# Mutating a nanobody against a KTSC domain-containing protein

The target is a KTSC domain-containing protein from Hyphomicrobiales.

Target sequence: MSQAIIIEISGTTAGIIVGSPGNFRFFSSEPAFDRLDGRTFHSAEQARRTAAAHRTAQAPRKDARKAA

Starting nanobody, numbered sequentially along the chain: QVQLQESGGGLVQAGGSLRLSCAASGFTVSDYLTGWYRQAPGKEREFVAAIKPNGRTHYADSVKGRFTISRDNAKNTVYLQMNSLKPEDTAVYYCAAFYIYSPNVPLYWGQGTQVTVSS

Modelled complex:
């Protein structure tokens, strides 16, 4: 049976996974998660962990155009 | 009422083409992740193709280069152009729409349209 599960990270919607256990496909809801767009995951937990890790890797940097 | 209506299925010889249509009513199709899934007898429903609100498209590896998803916002309709059809493409094809921006997402599925590819 196909499932659709919203992936939230700290109250923010990162995207949705659609599929079944072992083969969920991620569709990004925000530009910050676009690098994950179209990737497959085995579970909602794997997708959530990957999205959280991706957000953390991007979060510390200020906009380079603004900060020299 | 929300409704998805598939059409365009049928019997076709291997190597042939079909175009599936999915007409949506009760919501604006371009606000949703819309796409196509298929289910062959005895198998799980599998992803075929999808188009996001921003227009980005995605395809299953098994159909890349042969199938093209598109959207006509004026007709509130999504299409699947299927070329170079193979017997392995035989399945019931379902249109689906998912709202991707918040929890408690409504899931909309059509009733399905049969595609049969003869060798």

All structures and outcomes here are computed predictions, plausible but untested by experiment.

## Design 1: H58→Y, I100→S and P103→L

Predicted affinity falls sharply against the starting nanobody, which remains the baseline. There, binder H58 rests on target F27 and hydrogen-bonds to target D37, binder I100 packs against target I16 and S29, and binder P103 meets target E8. The mutant cannot be placed reliably on the target, so its contacts are unknown. Serine probably gives up hydrophobic packing at position 100, but any of the three mutations could contribute.

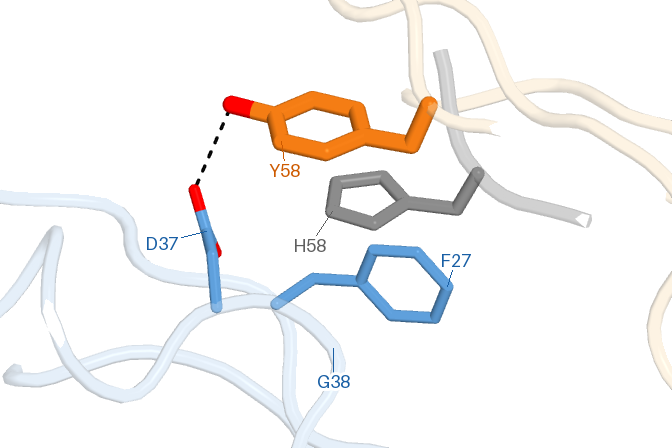
Binder H58→Y beside target F27, D37 and G38, with the old side chain in gray, the new one in orange and target residues in blue. In every panel, a dashed line is a polar contact in that particular model; the description keeps to bonds found in a majority of the models.

## Design 2: H58→D and N104→G

Predicted affinity rises, and both mutations enter the baseline. Binder position 58, in CDR2, changes partners: histidine contacts target F27 and D37, whereas aspartate forms a salt bridge with target R25. Nearby, the backbone of binder Y59 gains a hydrogen bond to that arginine. Binder K52 gains one to target S28, while losing its packing against target D37.

Binder position 104 has no lasting contact before or after. A short polar side chain that engages target R25 is therefore the likelier explanation, although glycine could also help by changing the shape of CDR3.

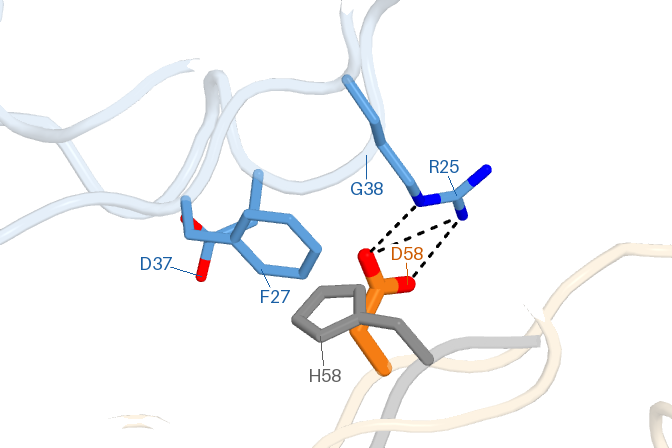
Binder H58→D with target R25, F27, D37 and G38.

## Design 3: Y101→F and L107→R

This CDR3 pair raises predicted affinity and is carried forward. Like the tyrosine it replaces, binder F101 lies against target S29 and hydrogen-bonds to target T13 through its backbone, so neither contact needs the hydroxyl. Binder R107 keeps leucine's packing against target A4 and adds a hydrogen bond to that residue's backbone. Binder P103 also picks up contact with target E8. These additions may explain the gain, but neither mutation is tested alone.

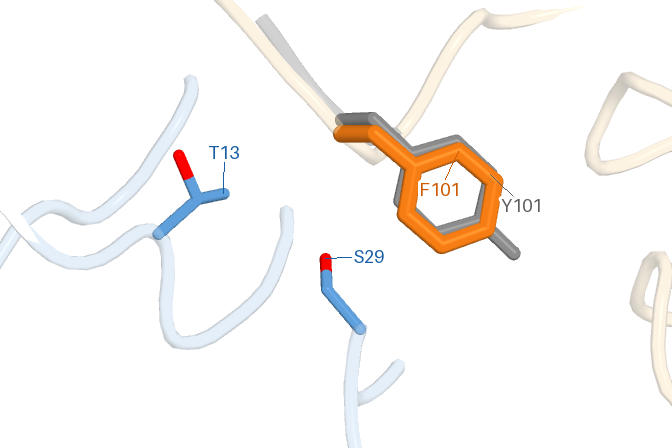
Binder Y101→F next to target T13 and S29.

## Design 4: D58→E and S102→T

Predicted affinity falls steeply, and the baseline stays. Binder D58 normally pairs with target R25, while binder S102 only grazes target I6 and T13. No dependable bound structure emerges for the mutant. Glutamate keeps the charge but adds length, and threonine adds a branch close to the backbone, so the trouble may be geometric. Even conservative substitutions can be costly.

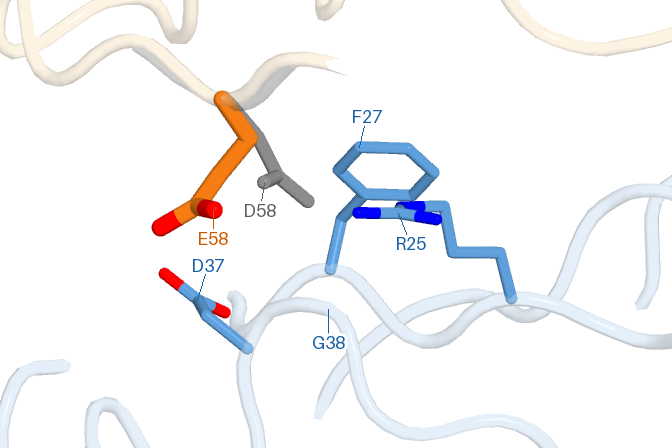
Binder D58→E, overlaid on the baseline pose, with target R25, F27, D37 and G38.

## Design 5: R56→N, S102→N and P103→W

The result is a large fall in predicted affinity, and nothing is kept. In the baseline, binder R56 of CDR2 forms salt bridges with target D34 and D37. The shorter, neutral asparagine hardly reaches target D34. Binder position 102 remains marginal, and binder W103 gains a hydrogen bond to target E8 but gives up proline's packing against target I6. The lost charge pairing plausibly outweighs the new bond.

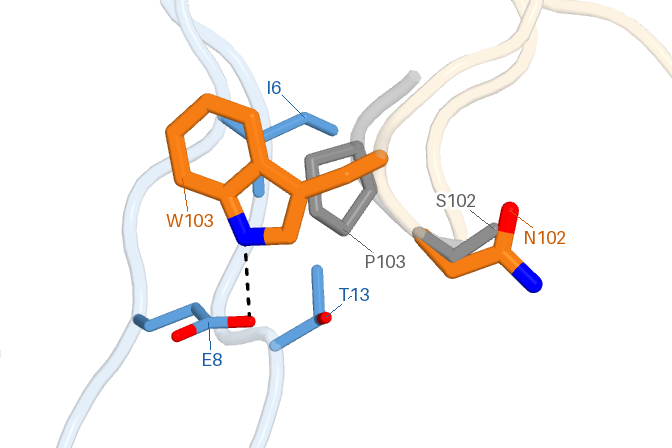
Binder P103→W and S102→N near target I6, E8 and T13.

## Design 6: K52→G, F101→Y and P103→A

Predicted affinity falls far below the baseline, which is retained. Binder K52, in CDR2, hydrogen-bonds to target S28 and forms salt bridges with target D34 and D37, and glycine has no side chain to do that work. Alanine at binder position 103 removes the proline ring that sits against target I6 and E8. The mutant's placement is uncertain, but these losses are stronger suspects than the return to tyrosine, which earlier baselines accommodate.

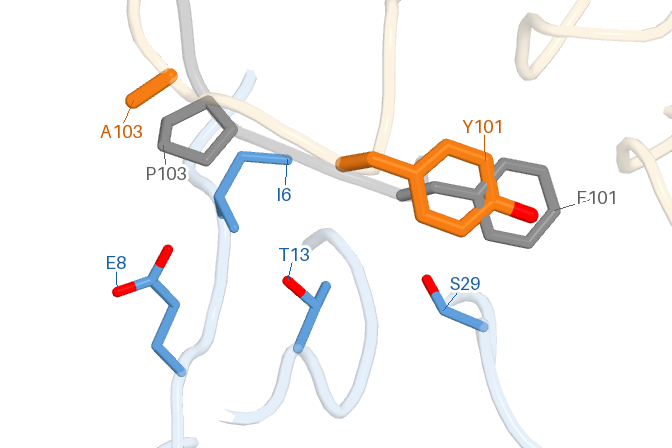
Binder F101→Y and P103→A with target I6, E8, T13 and S29.

## Design 7: T34→N and R56→D

With these mutations, predicted affinity falls heavily, so both are dropped. Binder T34, in CDR1, has no stable contact with the target. The mutation at binder position 56 puts a negative charge where arginine pairs with target D34 and D37. Repulsion is a reasonable inference, though there is no trustworthy complex to inspect and an effect on the nanobody's own fold is possible.

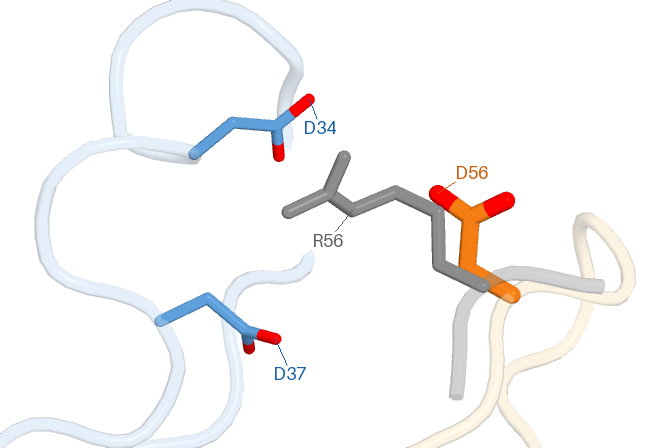
Binder R56→D beside target D34 and D37.

## Design 8: A50→I, K52→D and F101→K

Predicted affinity falls sharply, leaving the baseline in place. The mutant has no well-defined position on the target, so only the old contacts offer clues. Aspartate at binder position 52 would face the like charges of target D34 and D37. Isoleucine may crowd the spot where binder A50 meets target F27, and lysine replaces the binder's aromatic ring against target S29.

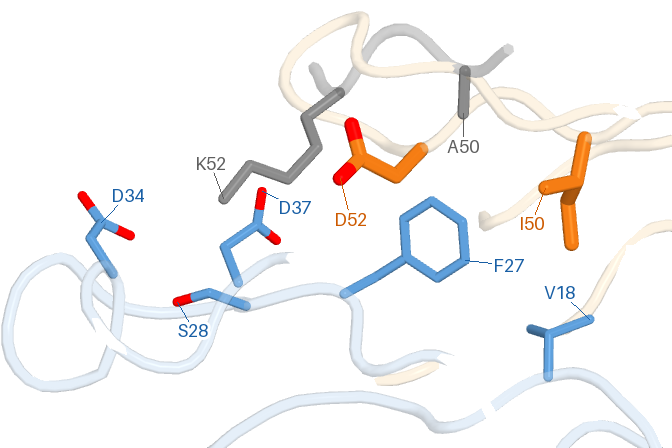
Binder K52→D and A50→I among target V18, F27, S28, D34 and D37.

## Design 9: R56→D and Y99→S

A steep fall in predicted affinity rules this pair out. Binder Y99 only brushes target I6 and I16 in the baseline, whereas binder R56 pairs with target D34 and D37. As in design 7, no reliable complex is obtained. The charge reversal is common to both designs, which strengthens the case against an acid here without isolating it.

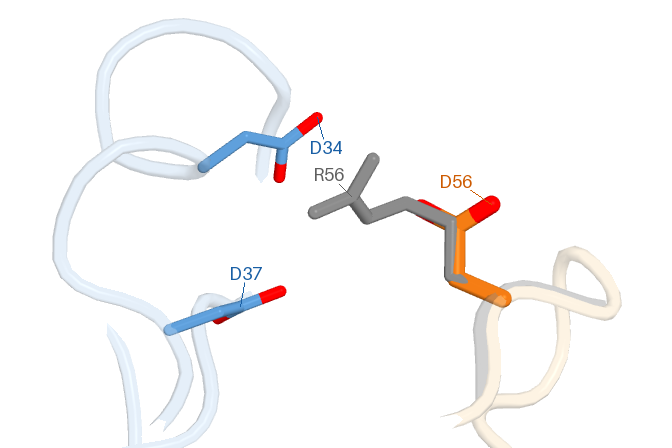
Binder R56→D, superimposed on the baseline pose, with target D34 and D37.

## Design 10: D31→R, F101→Y and R107→A

Predicted affinity rises, making this design the baseline. The contacts do not explain why. Binder position 31, in CDR1, has no persistent target contact with either side chain, and binder Y101 keeps the same contacts with target T13 and S29. Binder A107 loses arginine's interactions with target A4, and binder P103 loses contact with target E8. The hydrogen bond added in design 3 is evidently dispensable in this combination.

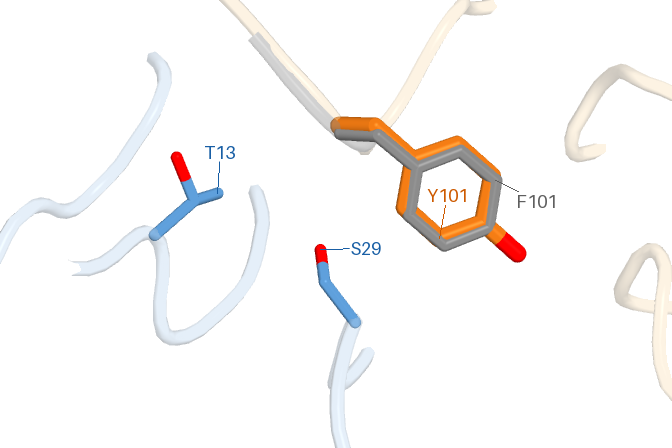
Binder F101→Y alongside target T13 and S29.

## Design 11: R56→S, F98→W and Y99→D

Predicted affinity falls a long way, and the baseline holds. Binder S56 loses arginine's hold on target D34 and D37. In CDR3, binder F98 packs against target A4 and V18, but tryptophan meets target I16 instead, and binder D99 makes no lasting contact.

Other contacts shift too. Binder V105 gains packing against target I6 and I16, and binder K52 against target D37. However, binder Y101 loses its backbone hydrogen bond to target T13, and binder P103 leaves target I6. Both the missing salt bridges and a rearranged CDR3 may contribute.

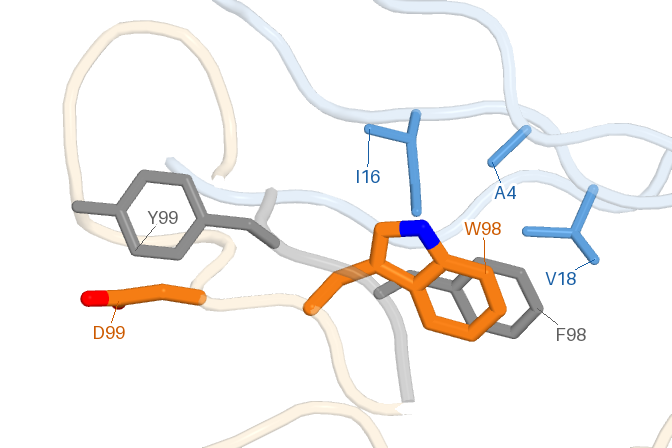
Binder F98→W and Y99→D with target A4, I16 and V18.

## Design 12: Y99→D and I100→L

Here predicted affinity falls greatly, and neither mutation is kept. Binder L100 still packs against target I16 and S29, yet its backbone hydrogen bond to target S29 disappears, as does the one from binder Y101 to target T13. Binder position 99 touches the target only lightly before and after. One reading is that tyrosine supports the loop's shape, while a charge beside hydrophobic target I16 unsettles it.

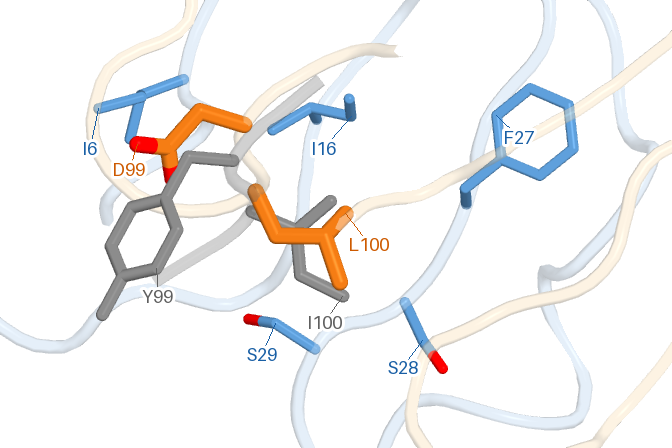
Binder I100→L and Y99→D near target I6, I16, F27, S28 and S29.

## Design 13: D58→N and I100→L

Predicted affinity is about unchanged, so the baseline is not replaced. Binder N58 trades the salt bridge with target R25 for a hydrogen bond and adds packing against target F27, while binder Y59 loses its backbone bond to target R25. A short polar residue thus seems sufficient at position 58, even without a charge. Binder L100 retains isoleucine's packing and its backbone bond to target S29, which points to Y99→D as the likelier problem in design 12.

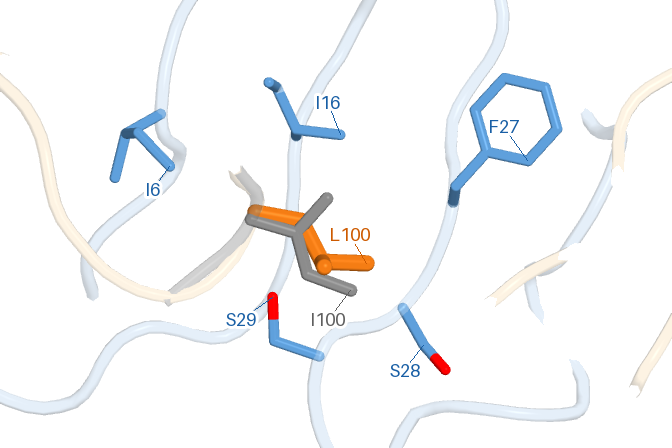
Binder I100→L with target I6, I16, F27, S28 and S29.

## Design 14: D58→F, F98→W and I100→L

This combination brings a large fall in predicted affinity and is discarded. Binder F58 lies against target F27, D37 and G38 but no longer engages target R25. Binder W98 adds target I16 to the existing packing against target A4 and V18, and binder position 100 keeps its contacts.

Meanwhile, hydrogen bonds vanish between binder K52 and target S28, binder Y59 and target R25, and binder Y101 and target T13. The bulkier rings may gain packing at the cost of pushing polar partners out of alignment.

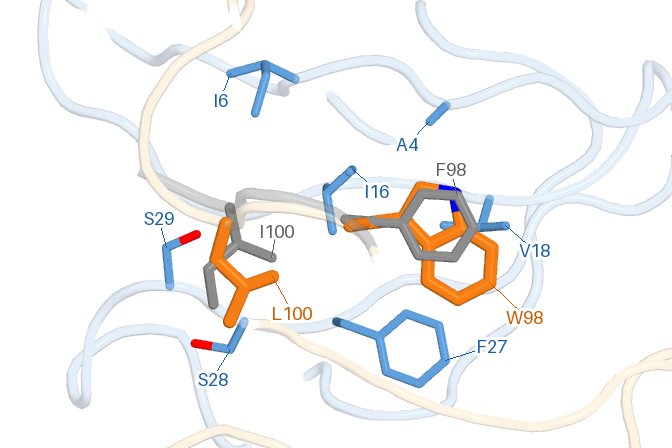
Binder I100→L and F98→W among target A4, I6, I16, V18, F27, S28 and S29.

## Design 15: R31→T and I100→L

Predicted affinity stays roughly level, and the baseline keeps R31 and I100. Neither arginine nor threonine at binder position 31 contacts the target consistently. Leucine reproduces the packing against target I16 and S29 and the backbone hydrogen bond to the latter. Together with design 13, this suggests that either branched hydrophobic residue suits binder position 100.

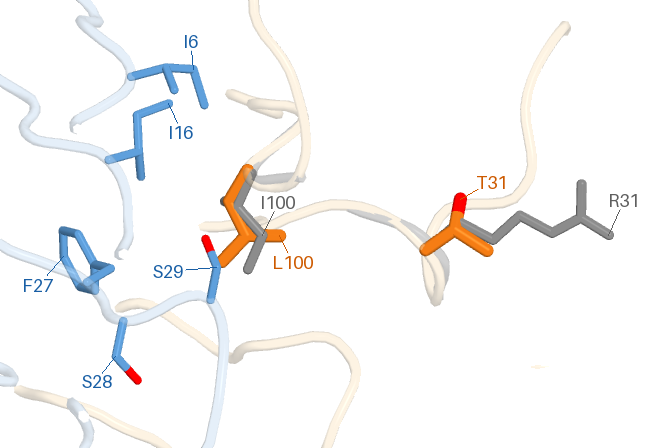
Binder I100→L and R31→T, shown with target I6, I16, F27, S28 and S29.

## Design 16: L33→W, K52→Q and D58→E

Predicted affinity falls steeply, and all three mutations are set aside. With no credible arrangement for the mutant complex, the causes remain conjecture. Tryptophan may be too large where binder L33, in CDR1, meets target F27. Glutamine can form hydrogen bonds but cannot replace lysine's salt bridges with target D34 and D37. Glutamate lengthens the side chain facing target R25, as in design 4.

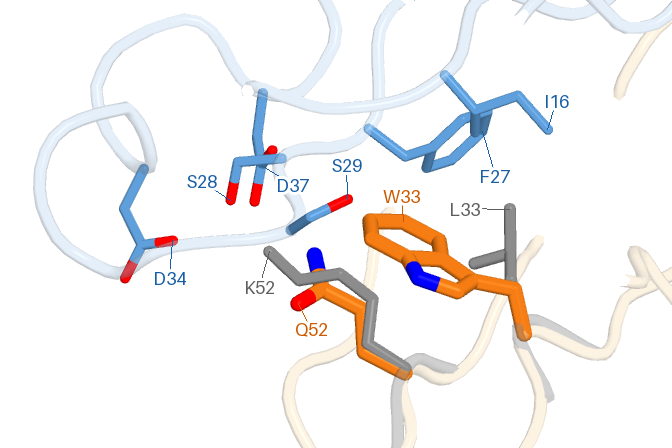
Binder K52→Q and L33→W, overlaid on the baseline pose, with target I16, F27, S28, S29, D34 and D37.

## Design 17: K52→F and D58→L

Against the baseline, which again stands, predicted affinity falls sharply. Both mutations replace charged CDR2 residues with hydrophobic ones, and the mutant's binding mode is unresolved. Phenylalanine cannot supply lysine's bonds to target S28, D34 and D37, nor can leucine pair with target R25. Covering those polar groups without offering them partners would probably be unfavorable.

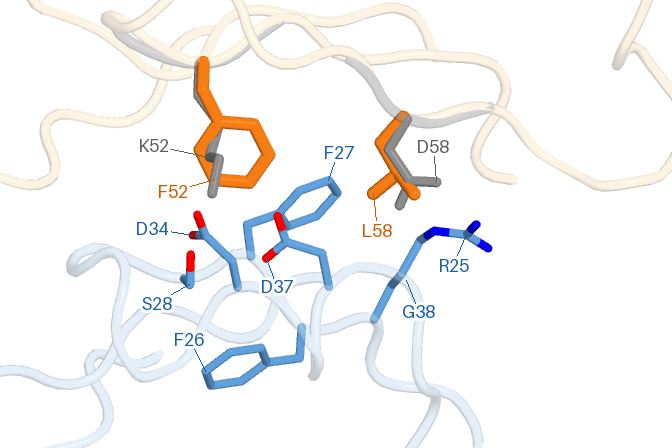
Binder K52→F and D58→L, placed on the baseline pose, near target R25, F27, S28, D34 and D37.

## Design 18: K52→G, Y99→D and P103→A

Predicted affinity falls by a wide margin, and the baseline is unchanged. The binder loses the lysine that pairs with target D34 and D37 and the proline that rests on target I6, and it gains an acid where tyrosine skims target I6 and I16. Its new contacts cannot be assigned with confidence. Each mutation also appears in an earlier design with a large predicted loss, but never alone, so their shares are unknown.

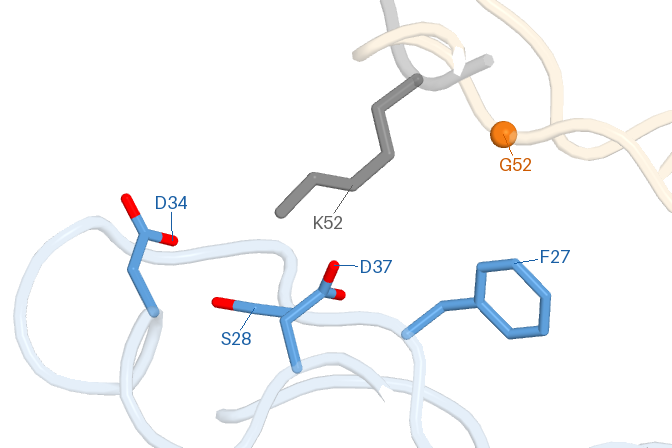
Binder K52→G with target F27, S28, D34 and D37.

## The final design

Design 10 is the best overall, with predicted affinity far above that of the starting nanobody. Its net mutations are D31→R, H58→D, N104→G and L107→A, since position 101 has returned to tyrosine.

Final sequence: QVQLQESGGGLVQAGGSLRLSCAASGFTVSRYLTGWYRQAPGKEREFVAAIKPNGRTDYADSVKGRFTISRDNAKNTVYLQMNSLKPEDTAVYYCAAFYIYSPGVPAYWGQGTQVTVSS

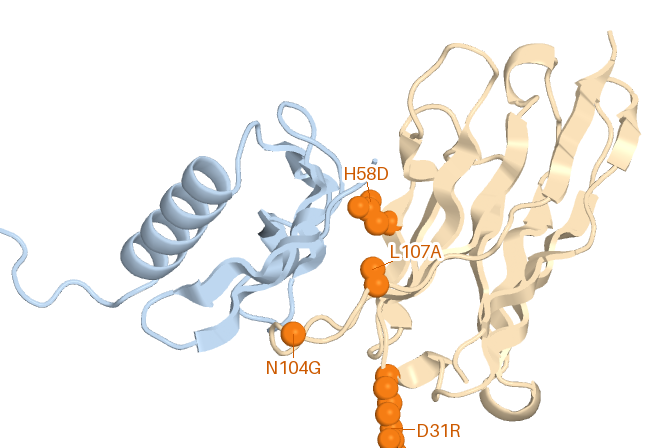
The whole final complex, with the target in pale blue, the binder in pale orange and side chains that differ from the start as orange spheres.

## What this target wants from a binder

The predictions favor a CDR2 that complements the target's charges. Binder K52 and R56 supply positive side chains for target D34 and D37. Every design that replaces either loses much predicted affinity, although other mutations always accompany the change. At binder position 58, the preference is for a short polar residue, aspartate or asparagine, that engages target R25.

The favored designs also preserve hydrophobic packing. Binder L33, F47 and A50 gather around target F27, binder Y37 and F98 meet target V18, and isoleucine or leucine at binder position 100 covers target I16. Binder P103 rests on target I6, and binder W109 on target S2, though the framework contacts are never varied. CDR3 adds backbone hydrogen bonds to target S29 and T13, with tyrosine or phenylalanine acceptable at binder position 101. Binder positions 31, 104 and 107 need no steady contact with the target.

The predictions argue against acidic or neutral replacements at binder positions 52 and 56, longer or hydrophobic residues at 58, tryptophan at 98, and replacing Y99 or P103. These warnings all come from combined mutations. Together they suggest that extra bulk is a poor trade for matched charges and well-aligned backbone hydrogen bonds.